# Mutating a nanobody against a YcgL domain

The target is a YcgL domain-containing protein from Desulfovibrionaceae.

Target sequence: MIFAIHQSKGNPKVYLFTRERDDLSMVPEGILEQLGKIQFLRNSRDPAHETDIISLRHKEIVARIAADGYCVMKL

Starting nanobody (VHH), numbered sequentially along the chain: QVQLVESGGGLVQPGGSLRLSCAASGFTFSNYLASWVRQAPGEGFEWVSSIWTDGDTNDGDSAKGRFTTSRDDAKNTLYLQMSNLQPEDTGVYYCATYALDIESGKADSWGQGTQVTVSS

Folding the sequences together gives this model.
Amino acid sequence: MIFAIHQSKGNPKVYLFTRERDDLSMVPEGILEQLGKIQFLRNSRDPAHETDIISLRHKEIVARIAADGYCVMKL
Amino acid sequence: QVQLVESGGGLVQPGGSLRLSCAASGFTFSNYLASWVRQAPGEGFEWVSSIWTDGDTNDGDSAKGRFTTSRDDAKNTLYLQMSNLQPEDTGVYYCATYALDIESGKADSWGQGTQVTVSS
Repeated sequence: MIFAIHQSKGNPKVYLFTRERDDLSMVPEGILEQLGKIQFLRNSRDPAHETDIISLRHKEIVARIAADGYCVMKL
Repeated sequence: QVQLVESGGGLVQPGGSLRLSCAASGFTFSNYLASWVRQAPGEGFEWVSSIWTDGDTNDGDSAKGRFTTSRDDAKNTLYLQMSNLQPEDTGVYYCATYALDIESGKADSWGQGTQVTVSS
């Protein structure tokens, strides 16, 4: 699964992952308020060939997007 | 040339402790997010912990309550203090560094790893 990666500008250690770039439709309003301004960074890569910090957590991220429609985590 | 060299691994009994070190050279370590990552035999990589340039840490489920990550930027060194080790902690432990702008998404460097074996 390829997912879209966003960063909270007010809390740059916190990231938002969604199915589509800038798709906030599944993100609860309280979470959006906590994130503040967000910036799309890139789409995810195939984890089989990548060792970046997001790819190392790919399975966890995909499971949470499948369950909730989004994933927020601190990196 | 950029290098990360892990050390401090070894054989330890269950319940034991180890302190891993990762010596960085050839770049400005203090500008990088650093992580510990491990790989058990026959498994994929598992993220253990990360530490930001300001010392703020984030721990994976396997590390919470048992491992402490720290950095000494004056010595260009990353540390992992492990306690209450169990057989499931057995594996090769790597350090990795990442540019603060993770838009690139790639680890800028990986070490060669140090073996940790927890066995009776």

All structures and all shifts in binding described here are computed predictions, and none has been checked by experiment.

## 1. Trp52→Phe

Trp52→Phe, in the binder's CDR2, is predicted to be severely damaging. The tryptophan rests against target Lys13 and Leu75 and hydrogen-bonds to the Leu75 backbone, whereas the mutant cannot be placed reliably on the target. Phenylalanine is smaller and has no ring NH, so it probably gives up both packing and the bond. The starting sequence remains the working design.

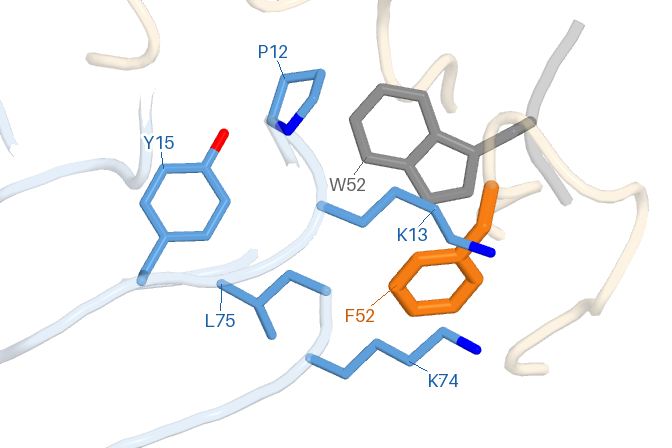
Trp52→Phe, with the old side chain in gray, the new one in orange, and target residues including Lys13, Lys74 and Leu75 in blue. Here and below, any dashes link polar atoms that lie close in one sampled model; only those that persist from model to model count as bonds in the text.

## 2. Glu103→Phe

In CDR3, Glu103→Phe is predicted to be tolerated, without clear gain. The glutamate only grazes target Leu41, Arg42 and Arg45, while the phenylalanine settles against Leu41 on a strand. This added hydrophobic contact apparently counts for little, and Glu103 stays.

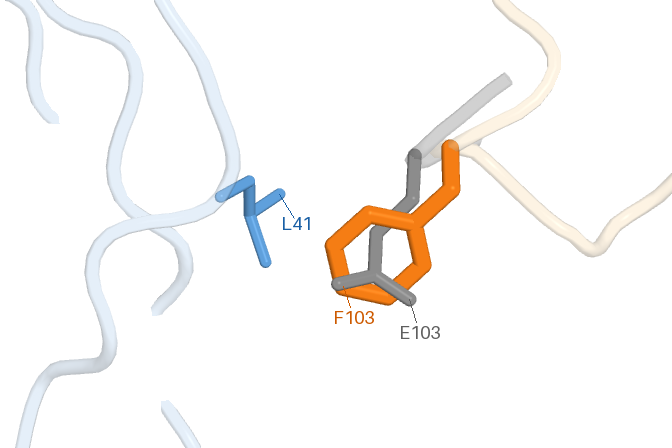
Glu103→Phe beside target Leu41.

## 3. Gly105→Phe

The CDR3 mutation Gly105→Phe gives a better predicted binder. Glycine makes only glancing contact with target Arg45, Asp52 and Ile53. Phenylalanine nestles among target Ile5, Tyr15, Leu41, Arg42, Asp52, Ile53, Ile54 and Leu75, and its backbone hydrogen-bonds to that of Ile53. Binder Ile102 also gains contact with target Leu41, and binder Lys106 with target Asp52. The ring seems to fill a largely hydrophobic pocket that glycine leaves empty. Phe105 joins the working design.

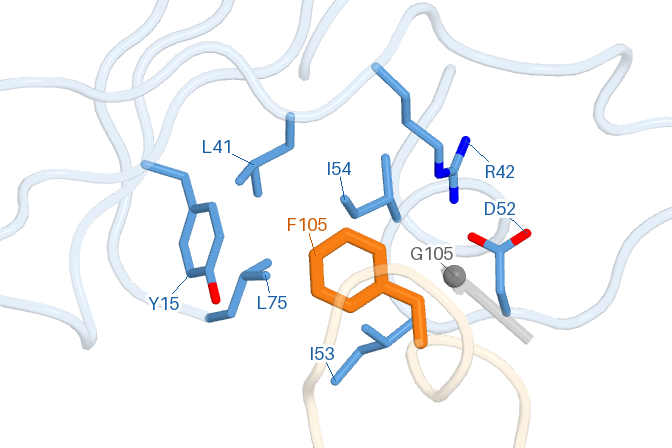
Gly105→Phe among target Tyr15, Leu41, Arg42, Asp52, Ile53, Ile54 and Leu75.

## 4. Trp52→Phe

With Phe105 in place, Trp52→Phe makes the nanobody far less likely to bind, by the model. The indole's contacts with target Lys13 and Leu75 again give way to an uncertain binding position. The new CDR3 packing does not seem to compensate for a loss in CDR2, so Trp52 is kept.

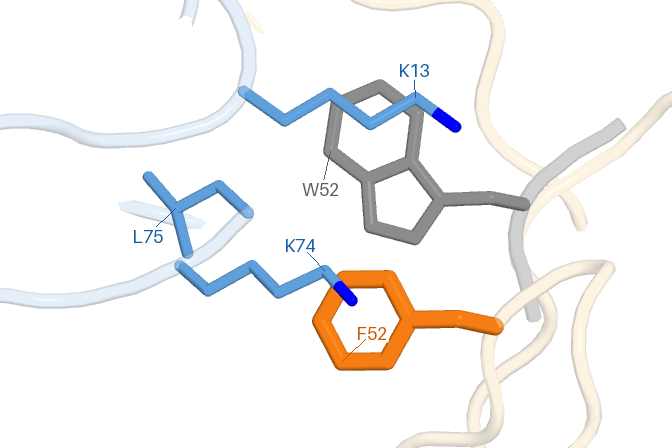
Trp52→Phe near target Lys13, Lys74 and Leu75.

## 5. Asp54→Arg

Asp54→Arg, in CDR2, yields a much poorer predicted binder. The aspartate forms a salt bridge with Lys13 in a target loop, and with arginine no dependable complex emerges. Reversing the charge probably turns attraction into repulsion, and the extra bulk may also interfere. Asp54 stays.

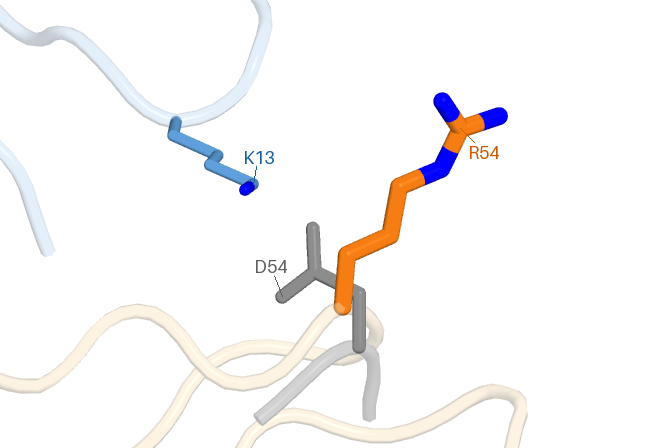
Asp54→Arg next to target Lys13.

## 6. Leu33→Asn

Leu33→Asn, in CDR1, leaves predicted binding about the same. Leucine brushes target Ile53, and asparagine has no lasting contact. Binder Trp47 and Trp52 gain packing against target Ile53 and Lys74 respectively, while binder Thr57 loses its backbone hydrogen bond to Lys74. Position 33 looks peripheral, and the mutation is not adopted.

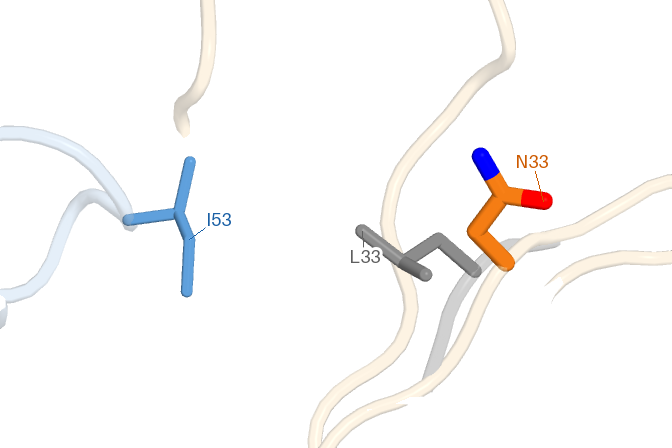
Leu33→Asn with target Ile53.

## 7. Phe105→Tyr

Phe105→Tyr adds a hydroxyl to the CDR3 ring and is predicted to be damaging. Tyrosine hydrogen-bonds to target Tyr15, keeps the backbone bond to Ile53, and still lies against Tyr15, Ile53 and Leu75. However, packing with target Ile5, Leu41, Arg42, Asp52 and Ile54 disappears, as does the bond from binder Thr57 to target Lys74. Accommodating the hydroxyl may shift the ring out of its snug fit. Phe105 is retained.

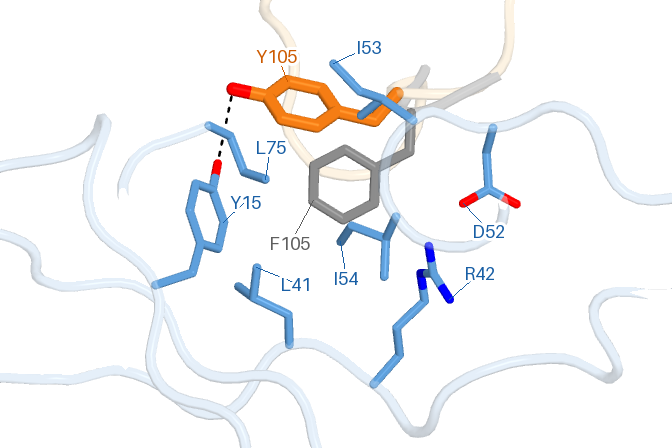
Phe105→Tyr amid target residues including Tyr15, Ile53, Ile54 and Leu75.

## 8. Lys106→Arg

With Lys106→Arg in CDR3, the nanobody is about as likely to bind, by the model. Lysine leans on target Asp52, while arginine only skims Thr51 and Asp52. The positive charge is preserved, and close packing here seems dispensable. The working design keeps lysine.

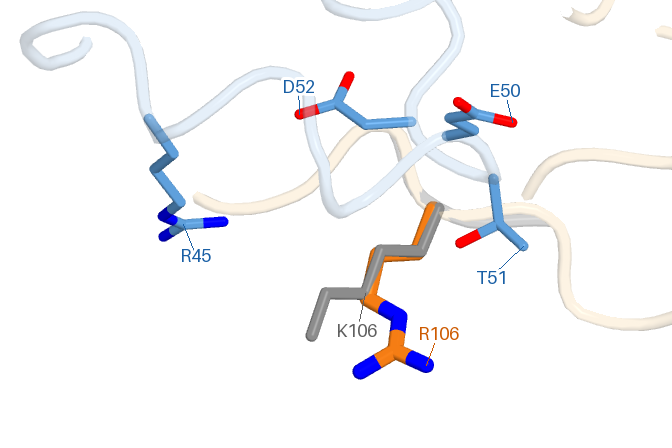
Lys106→Arg near target Arg45, Glu50, Thr51 and Asp52.

## 9. Asp56→Gln

The CDR2 mutation Asp56→Gln produces a poorer predicted binder. Aspartate forms salt bridges with target Lys13 and Lys74, which the neutral glutamine hardly engages. Binder Thr57, Ile102 and Lys106 also lose their respective contacts with target Lys74, Leu41 and Asp52. These target lysines appear to favor a negative partner, and Asp56 stays.

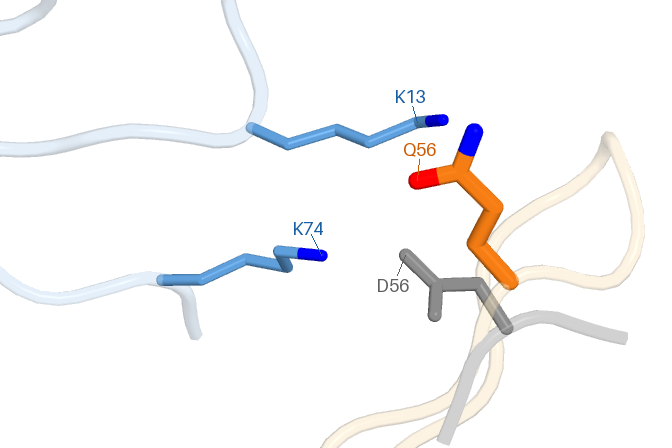
Asp56→Gln with target Lys13 and Lys74.

## 10. Phe105→Val

Phe105→Val leaves the design less likely to bind, by the model. Of the pocket residues that surround the ring, valine packs only against target Ile54, and the backbone bond to Ile53 is gone. Binder Tyr98 replaces Lys106 against target Asp52. Valine is hydrophobic but probably too short to fill the site, so the mutation is dropped.

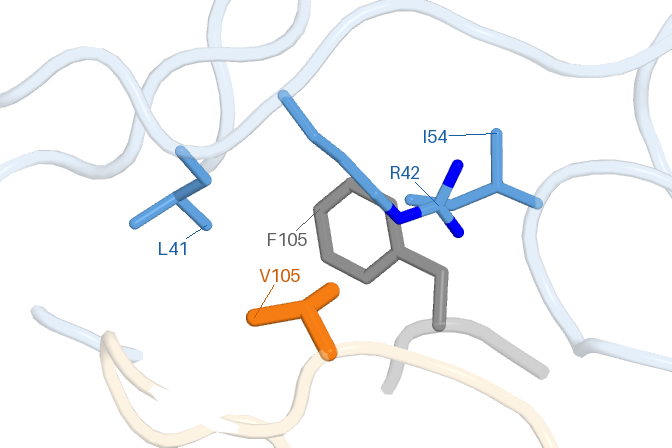
Phe105→Val near target Leu41, Arg42 and Ile54, with the old binder overlaid on the new pose.

## 11. Asp101→Ser

Asp101→Ser, in CDR3, is predicted to be advantageous. Neither side chain holds a steady contact with the target, and the differences lie elsewhere. Binder framework residue Phe45 now meets target Glu50, and binder Tyr98 hydrogen-bonds to the backbone of target Thr51, while binder Phe105 and Lys106 let go of target Asp52. The effect is presumably indirect, perhaps a resettling of CDR3 against this acidic target loop. Ser101 is carried forward.

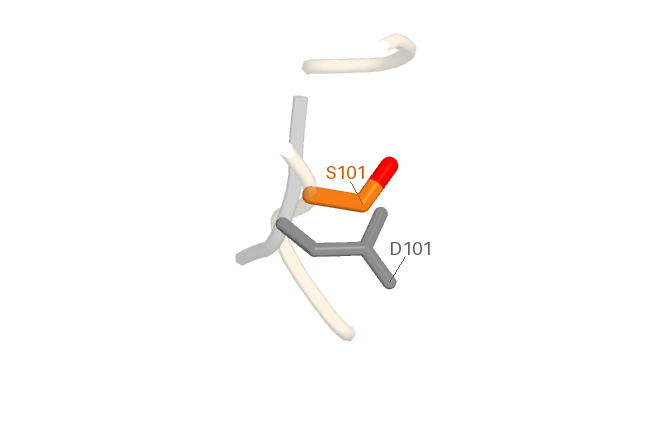
Asp101→Ser, with no target residue close enough to be drawn.

## 12. Leu100→Glu

The neighboring mutation Leu100→Glu gives a far poorer predicted binder. Leucine lightly touches target Tyr15 and Ile53, and glutamate finds no stable partner. The contacts just gained by binder Phe45 and Tyr98 vanish. Leucine's own contacts are too slight to explain so large a drop, though a charge beside the hydrophobic patch may unsettle CDR3. Leu100 remains.

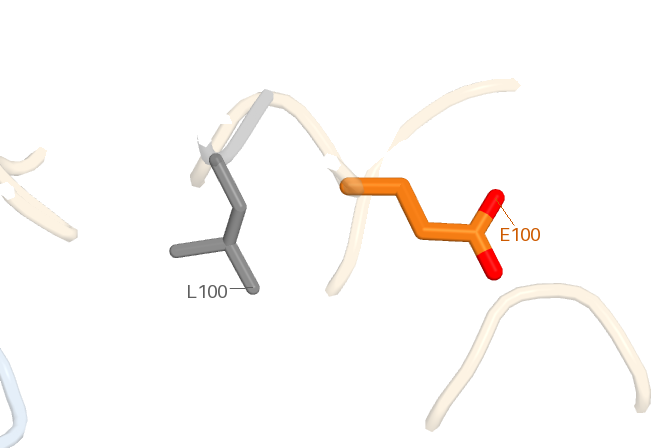
Leu100→Glu, with the old binder overlaid on the new pose and no target residue near enough to show.

## 13. Phe105→Asn

Phe105→Asn is predicted to be highly damaging. Asparagine hydrogen-bonds to target Arg42 but gives up the ring's packing and the backbone bond to Ile53. Binder Tyr98 picks up target Asp52, while target Lys74 loses its bond to binder Thr57 and its packing with Asn58. A small polar amide seems a poor match for this pocket, and Phe105 stays.

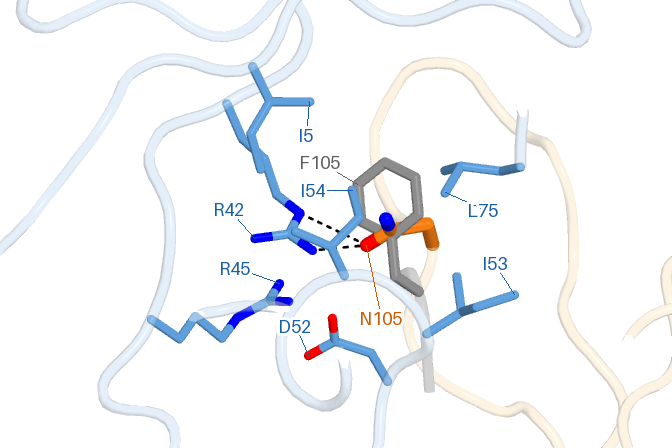
Phe105→Asn among target residues including Ile5, Arg42, Ile53 and Ile54.

## 14. Asn58→Asp

After Asn58→Asp in CDR2, the nanobody is less likely to bind, by the model. Asparagine lies against target Lys74 and hydrogen-bonds to its backbone. Aspartate instead forms a salt bridge with target Arg57 and sits close to the like-charged Glu60. The lost bond and the repulsion probably outweigh both that bridge and new packing of binder Trp52 on target Lys74 and binder Leu100 on target Leu75. Asn58 is kept.

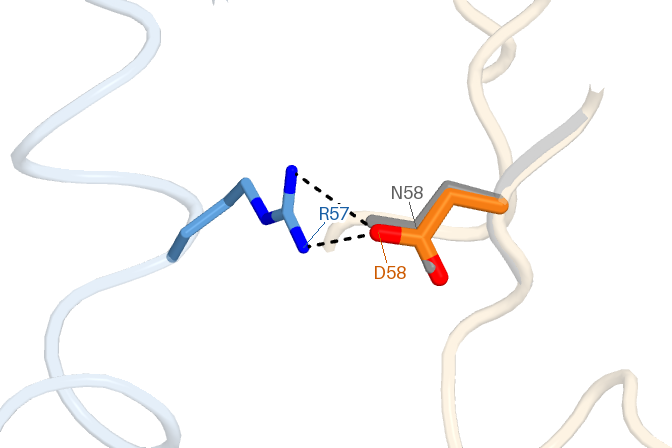
Asn58→Asp beside target Arg57, with the old binder overlaid on the new pose.

## 15. Phe105→Tyr

On the Ser101 background, Phe105→Tyr makes a much poorer predicted binder. Tyrosine hydrogen-bonds to target Gln7 and Tyr15 and preserves the backbone bond to Ile53, but its packing shrinks to Tyr15 alone. Binder Phe45 parts from target Glu50, and target Lys74 loses the Thr57 bond and Asn58 packing from the binder. Once more, polar bonds do not appear to repay lost hydrophobic contact. The working design is unchanged.

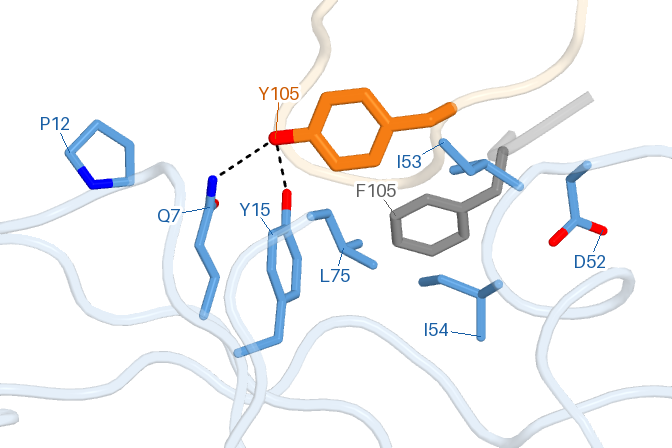
Phe105→Tyr with target residues including Gln7, Tyr15 and Ile53.

## 16. Ile102→Gly

Ile102→Gly, in CDR3, is predicted to be advantageous. Isoleucine rests on target Leu41, whereas glycine has no persistent contact. In exchange, binder Glu103 comes to lie against target Leu41 and Arg42. Removing the branched side chain may give the loop the room or flexibility to bring Glu103 onto this strand. Gly102 enters the working design.

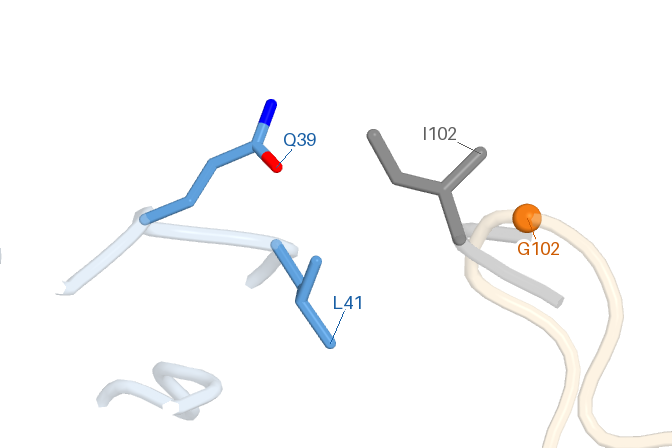
Ile102→Gly near target Gln39 and Leu41.

## The final design and what the target favors

The best design overall carries Asp101→Ser/Ile102→Gly/Gly105→Phe. It is a far better predicted binder than the start, although confidence in its modelled interface is only moderate.

Final sequence: QVQLVESGGGLVQPGGSLRLSCAASGFTFSNYLASWVRQAPGEGFEWVSSIWTDGDTNDGDSAKGRFTTSRDDAKNTLYLQMSNLQPEDTGVYYCATYALSGESFKADSWGQGTQVTVSS

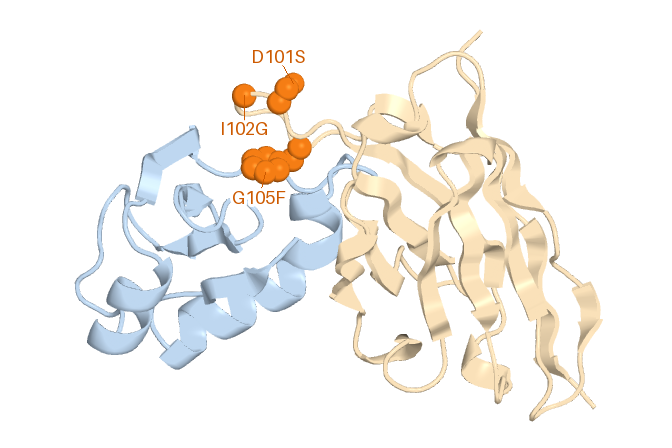
The final complex, with the target in pale blue, the binder in pale orange and the side chains that differ from the start as orange spheres.

The predictions favor a large, nonpolar aromatic ring at binder position 105, seated among target Ile5, Tyr15, Ile53, Ile54 and Leu75. Phenylalanine fares better there than glycine, valine, asparagine or tyrosine. Nearby in CDR3, they favor small residues at 101 and 102, apparently through indirect effects, and leucine over glutamate at 100.

In CDR2, they favor Trp52 against target Lys13 and Leu75, acidic side chains at 54 and 56 for the target's lysines, and a neutral amide at 58 for the backbone of target Lys74. Binder framework residues Val37, Phe45, Trp47 and Trp110, along with Tyr98, contact the target stretch from Glu50 to Arg57, but alternatives at these positions are untested. The mutations tried at 33, 103 and 106 make little predicted difference.

By the model, the changes to avoid are shrinking Trp52, neutralizing or reversing the CDR2 negative charges, adding an acid at 58 or 100, and trading the packing of Phe105 for hydrogen bonds.